# Minibinder substitutions at the UMP-CMP kinase interface

The target is UMP-CMP kinase: MAVVPEVVFVLGGPGAGKGTQCEKIVETFGYTHLSAGDLLRAERSRKGSEFGTLIEKCIRDGSIVPVEITLALLKKAMEETMAKDPSKNLFLIDGFPRNKDNLEGWQRHMGGKAHVKFVLFFDCSNEVCIDRCLERGKSSGRSDDNRESLIKRIETYLTSTKPIIDSYSVEGKVQRVDAAGAVAEVFAEVKKVFEKK

The starting minibinder is: GEYAAAERIHDDYMAFLAINGLDDDSIDYIADLIQKAIRESDDPEFRRLLKRLQKLILNGEFEEFEAEARRVMEKYRRREEANQ

All structures and changes in binding described here are computed, not measured.

## Helix 1 and the start of helix 2

What does I19R, in the binder's first helix, do to the starting design?

Predicted affinity falls. Binder I19 rests against target L40, whereas the arginine variant cannot be placed reliably on the target. A long, charged side chain probably suits this hydrophobic contact poorly. The starting design remains the template, the best design so far, on which each trial is built.

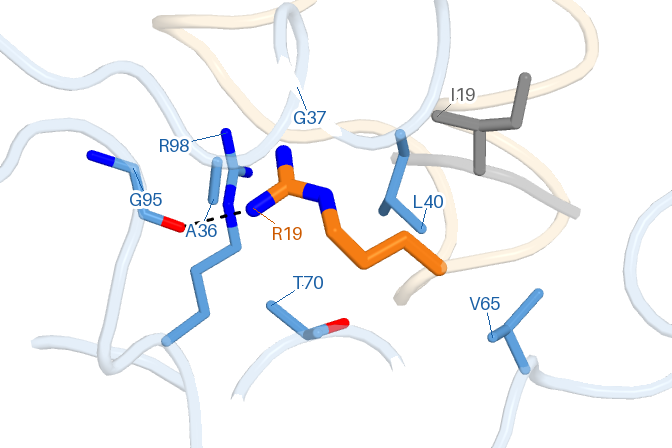
Binder substitution I19R, with the old side chain gray, the new one orange, and target residues including G37, L40 and V65 blue. Dashes in these pictures mark polar contacts in a single prediction; the description keeps to bonds found in a majority of the models.

How does D24I, in helix 2, compare with the template?

Predicted binding is about the same, so D24 stays. The aspartate touches target P14 and forms salt bridges with target R136 and R153. Isoleucine gives up the bridges but lies against both P14 and R153, so nonpolar packing may make up for the lost charge pairing.

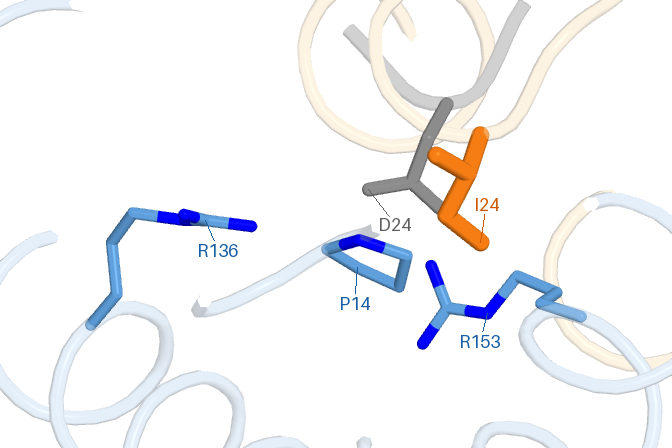
Binder substitution D24I beside target P14, R136 and R153.

What happens with N20Y in helix 1?

Predicted affinity rises, and Y20 enters the template. Where asparagine leans on target R98, tyrosine reaches target G37 and R41, hydrogen-bonds to R41 and makes a backbone hydrogen bond with R98. Binder L17 also gains contact with target G62, and binder I19 a backbone hydrogen bond with R98. Together these seem to outweigh the packing and salt bridge that binder D23 loses with R98.

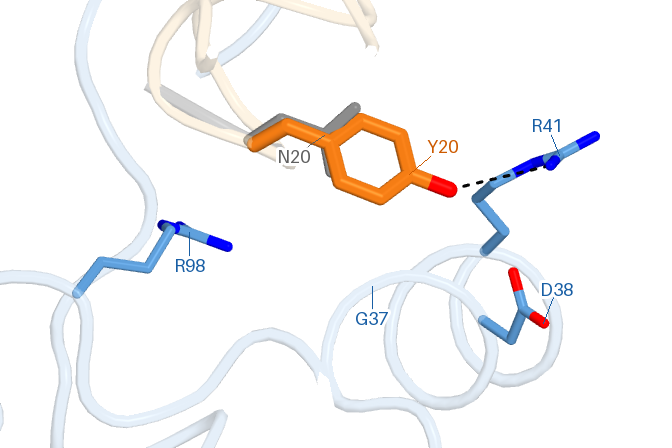
Binder substitution N20Y with target G37, D38, R41 and R98.

And if the same position takes isoleucine, in Y20I?

Predicted binding is far weaker, and the template keeps Y20. The tyrosine engages target G37, R41 and R98, but no dependable binding arrangement emerges for the variant. Isoleucine branches close to the backbone and has no polar group, either of which might be at fault.

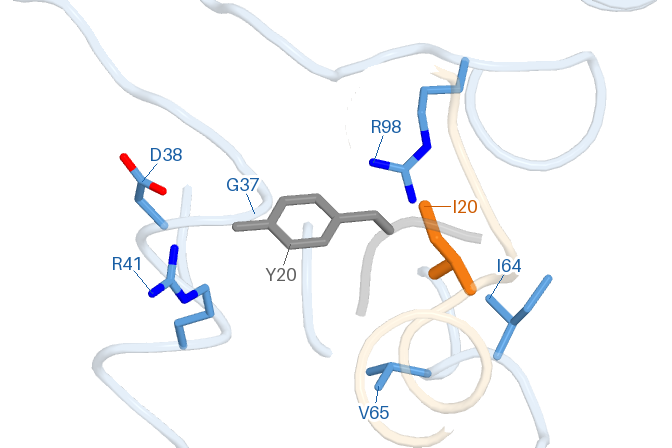
Binder substitution Y20I, laid onto the earlier design's pose, near target G37, D38, R41 and R98.

What is the effect of A15E, earlier in helix 1?

It is predicted to boost binding greatly. Alanine touches only target I59, while glutamate keeps that contact and extends to target R41 and R44, forming salt bridges with both. Its length and negative charge appear well matched to these arginines, even though backbone hydrogen bonds are lost between binder I19 and target R98 and between binder D28 and target R142. E15 joins Y20 in the template.

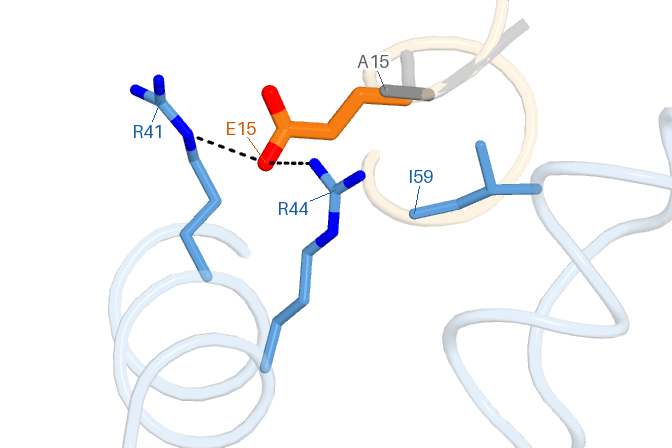
Binder substitution A15E with target R41, R44 and I59.

## Across the three helices and the first loop

How does G21T/Q35N/L58Y fare?

Predicted affinity is essentially unchanged, and none of these substitutions is kept. In the loop after helix 1, threonine settles against target I64, which glycine only grazes, and binder D23 regains its salt bridge with target R98. In helix 2, the shorter N35 leaves target G141 and R142 and just brushes S140. In helix 3, Y58 keeps a backbone hydrogen bond with target S149 but loses leucine's packing against D144 and D145. The gains and losses may cancel.

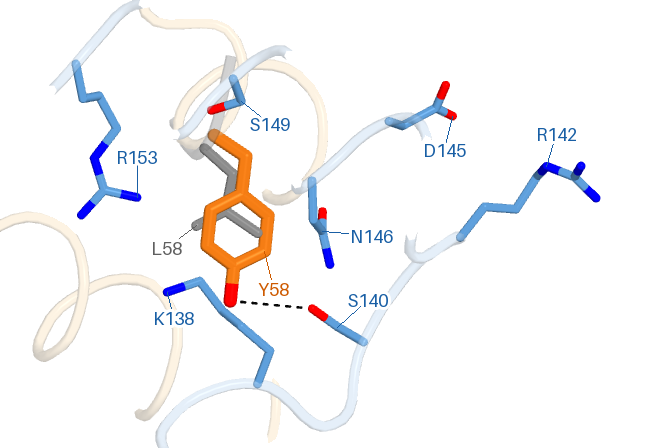
Binder substitution L58Y among target residues including R142, D145, S149 and R153.

What comes of Y20F/D24P/L58A, with a substitution in each helix?

The variant is expected to be a much weaker binder and is set aside. In the current template, binder Y20 hydrogen-bonds to target D38. Phenylalanine, lacking the hydroxyl, loses that bond and the contact with target R41, retaining G37. Binder P24 touches target P14 and Y157 but cannot form the salt bridge with R153, and proline may strain the helix. Binder A58 touches target S149 but no longer reaches D144 or D145. The blame cannot be assigned to any one substitution.

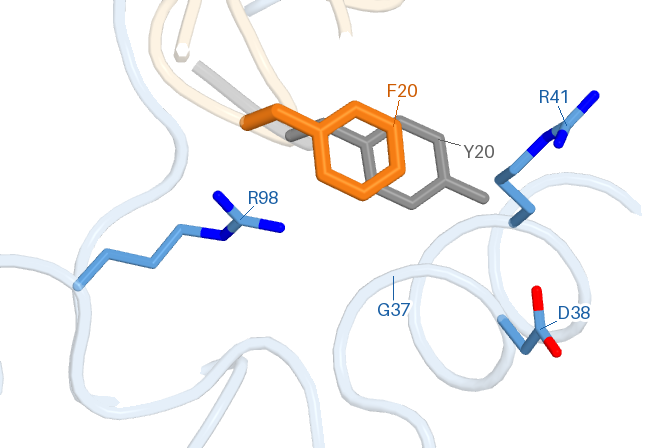
Binder substitution Y20F near target G37, D38, R41 and R98.

What does D32A do in helix 2?

Predicted binding holds about level, and the template retains D32. The aspartate hydrogen-bonds to target S140 and pairs with target R142, while alanine scarcely reaches R142. These polar contacts may bring little net benefit, perhaps because water competes for them.

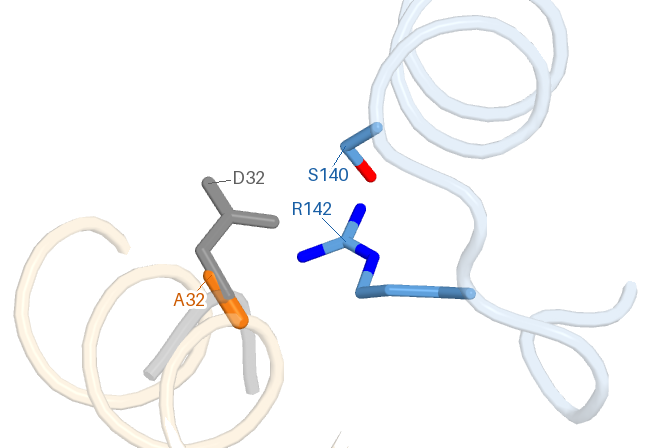
Binder substitution D32A beside target S140 and R142.

How does the design respond to A18I in helix 1?

Predicted binding is weaker, so A18 stays. Alanine nestles against target C58 and I59, and its backbone hydrogen-bonds to that of target V65. Isoleucine adds contacts with target G62 and S63 but loses this bond, suggesting that its bulk holds the backbones apart. Elsewhere, binder L17 leaves G62 and binder D28 loses its salt bridge with target R153, while binder I19 gains target I59 and binder D25 pairs with target R136.

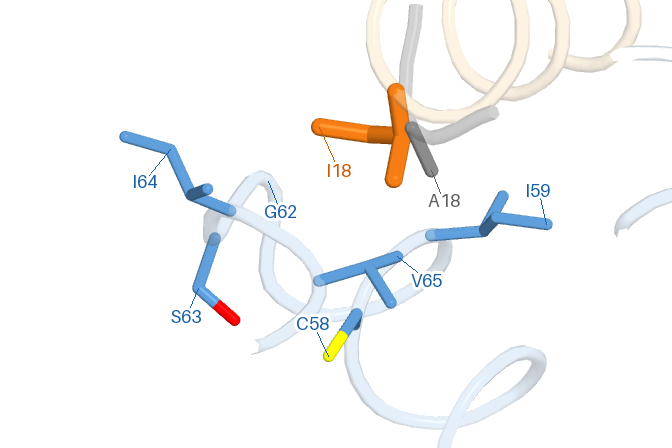
Binder substitution A18I with target C58, I59, G62, S63, I64 and V65.

What about N59E in helix 3?

Predicted affinity hardly moves, and the substitution is not carried forward. Binder N59 skims target N146 and S149, and glutamate comes only into marginal contact with target S149 and K152. No salt bridge forms with the lysine, so the position is probably too peripheral for the charge to matter.

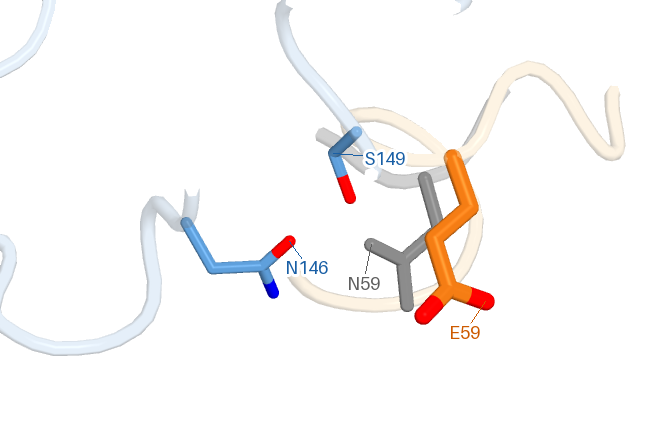
Binder substitution N59E near target N146 and S149.

Where does G21N/A31Q/D32Y, in the first loop and helix 2, leave the design?

It is predicted to diminish binding, and the template stands. Binder N21 makes fuller contact with target I64 than glycine does. However, neither Q31 nor Y32 holds on to the target, whereas binder A31 lies against target R142 and binder D32 bonds with target S140 and R142. Since D32A is tolerated, losing the aspartate alone is an unlikely explanation. Added bulk near R142 may matter, though this trial does not isolate it.

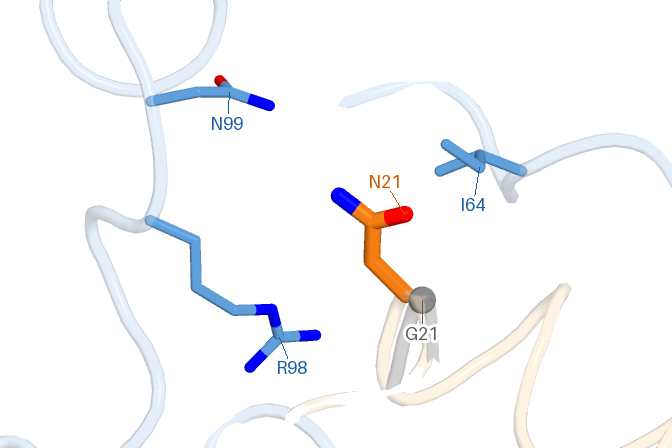
Binder substitution G21N with target I64, R98 and N99.

What follows from I19N/Y20S/L58R, in helices 1 and 3?

Predicted affinity falls sharply, and nothing is kept. In the template, binder I19 and Y20 together cover target G37, L40 and R41, while binder L58 sits against target D144 and D145. The variant has no trustworthy placement, so its contacts cannot be read. Losing the hydrophobic I19 is a plausible cause, consistent with I19R, but the other substitutions may contribute.

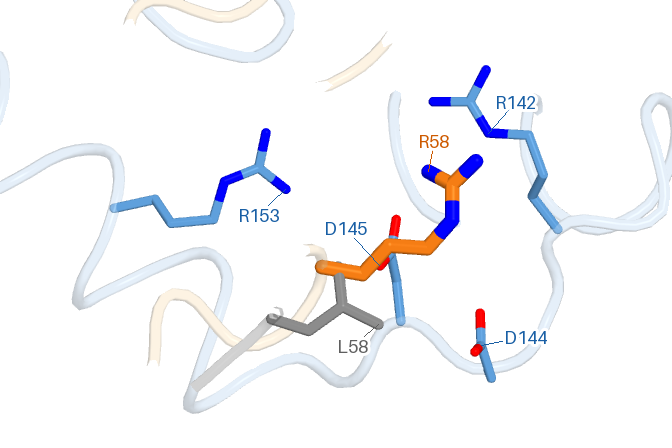
Binder substitution L58R with target R142, D144, D145 and R153.

## Helix 1 and the contacts around target R153

What does M14V do in helix 1?

Predicted binding is much weaker, so methionine stays. Both side chains touch target I59, and the contacts do not explain the difference. Valine's shorter reach or lower tendency to form helices might play a part.

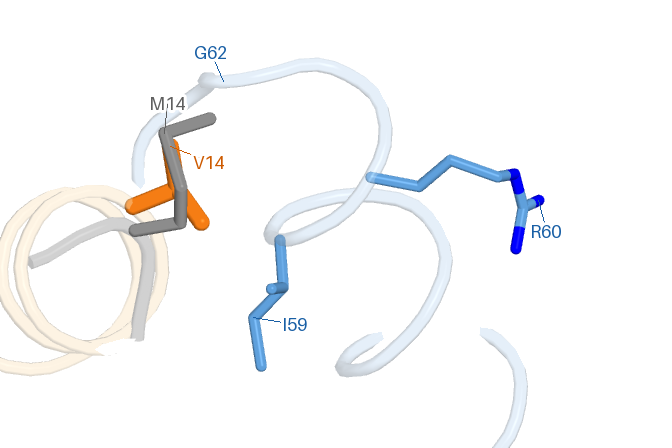
Binder substitution M14V beside target I59, R60 and G62.

How does F16E/Y20N/G60M compare with the template?

The variant is expected to be a stronger binder. Binder E16 replaces phenylalanine's packing against target R41 with a salt bridge. In the loop after helix 3, binder M60 lies against target K152, R153 and T156, where glycine has no lasting contact. Returning to N20 gives up tyrosine's contacts with target G37, D38 and R41 for a backbone hydrogen bond with target R98, which binder D23 touches again.

Because N20Y on its own raises predicted affinity in the starting design, E16 and M60 are the likelier sources of the gain, although neither is tested alone. All three substitutions pass into the template.

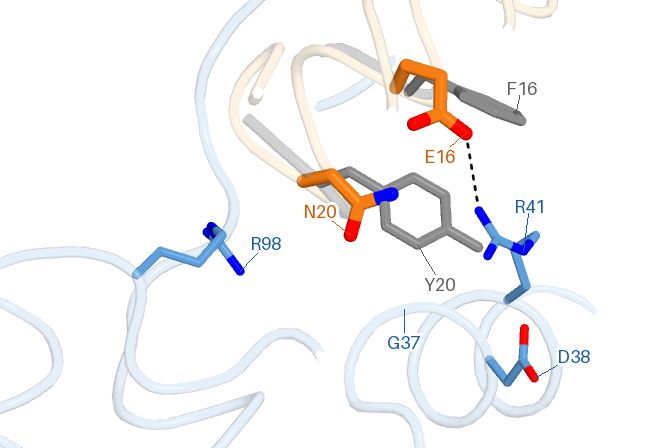
Binder substitutions Y20N and F16E with target G37, D38, R41 and R98.

What happens when helix 1 takes another glutamate, in A18E?

Predicted affinity falls steeply, and A18 is retained. Glutamate keeps the backbone bond with target V65 and the contact with target I59, but loses target C58. Binder L17 leaves target G62, and binder I19 shifts from target G37 and R41 toward I55, although binder E15 and E16 gain contacts with target R44. Taken with A18I, this suggests a tight site where a larger side chain, charged or not, disturbs the neighboring packing.

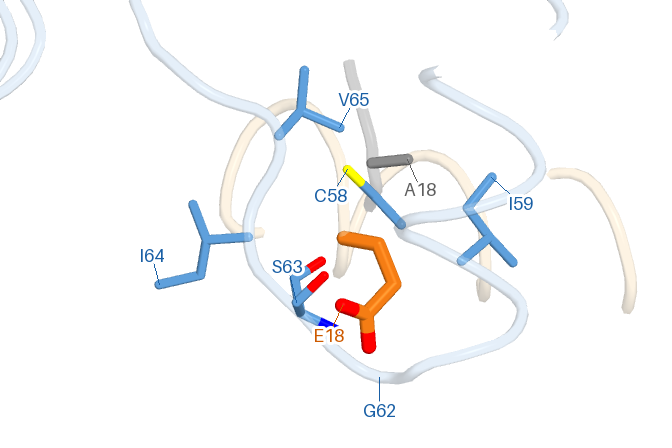
Binder substitution A18E among target residues including C58, I59, G62 and V65.

What is the result of E15D/N20G/I27L, in helices 1 and 2?

The combination is predicted to diminish binding greatly and is not adopted. Binder D15 still pairs with target R44 and touches R41, but trades target I59 for L40. Binder G20 makes its backbone hydrogen bond with target N99 instead of R98, and binder L27 meets target R153 as isoleucine does.

Binder D12, M14 and E16 gain contacts with target R41, I59 and R98, respectively, but binder L17 and A18 lose their packing against target G62, C58 and I59. The shorter aspartate or the flexible glycine may shift helix 1, though their effects cannot be separated.

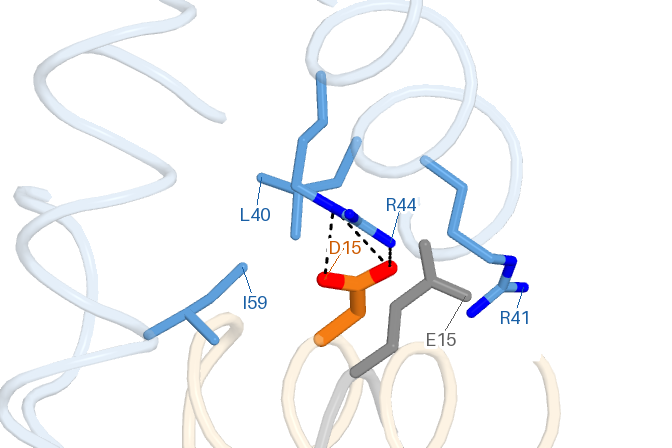
Binder substitution E15D with target L40, R41, R44 and I59.

## The whole interface

Which design ranks highest?

The best carries A15E/F16E/G60M, with position 20 back at asparagine, and its predicted binding is far stronger than that of the start.

Its sequence is: GEYAAAERIHDDYMEELAINGLDDDSIDYIADLIQKAIRESDDPEFRRLLKRLQKLILNMEFEEFEAEARRVMEKYRRREEANQ

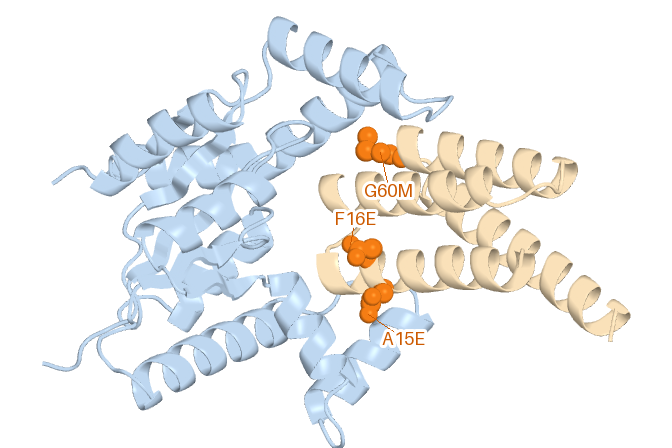
The whole complex, with the target pale blue, the binder pale orange and the side chains from A15E/F16E/G60M as orange spheres.

What does this target want from a binder?

The predictions favor a closely seated helix 1 with methionine at 14, a small alanine at 18 against target C58 and I59, and a hydrophobic isoleucine at 19 against target L40. Beside these, glutamates at 15 and 16 pair with target R44 and R41, with the clearest evidence for E15. Position 20 accommodates tyrosine or asparagine, both able to hydrogen-bond.

In the best design, acidic binder residues D24, D25, D28 and D32 face target K18, R142 and R153, although the charge at either 24 or 32 can go with little predicted cost. Binder L58 rests against target D144 and D145, and the long, nonpolar binder M60 reaches target K152, R153 and T156.

The predictions disfavor larger side chains at 18, charged or polar ones at 19, valine at 14 and isoleucine at 20. Proline at 24, bulky residues at 31 and 32, aspartate at 15 and glycine at 20 also call for caution, though they are tried only in combinations.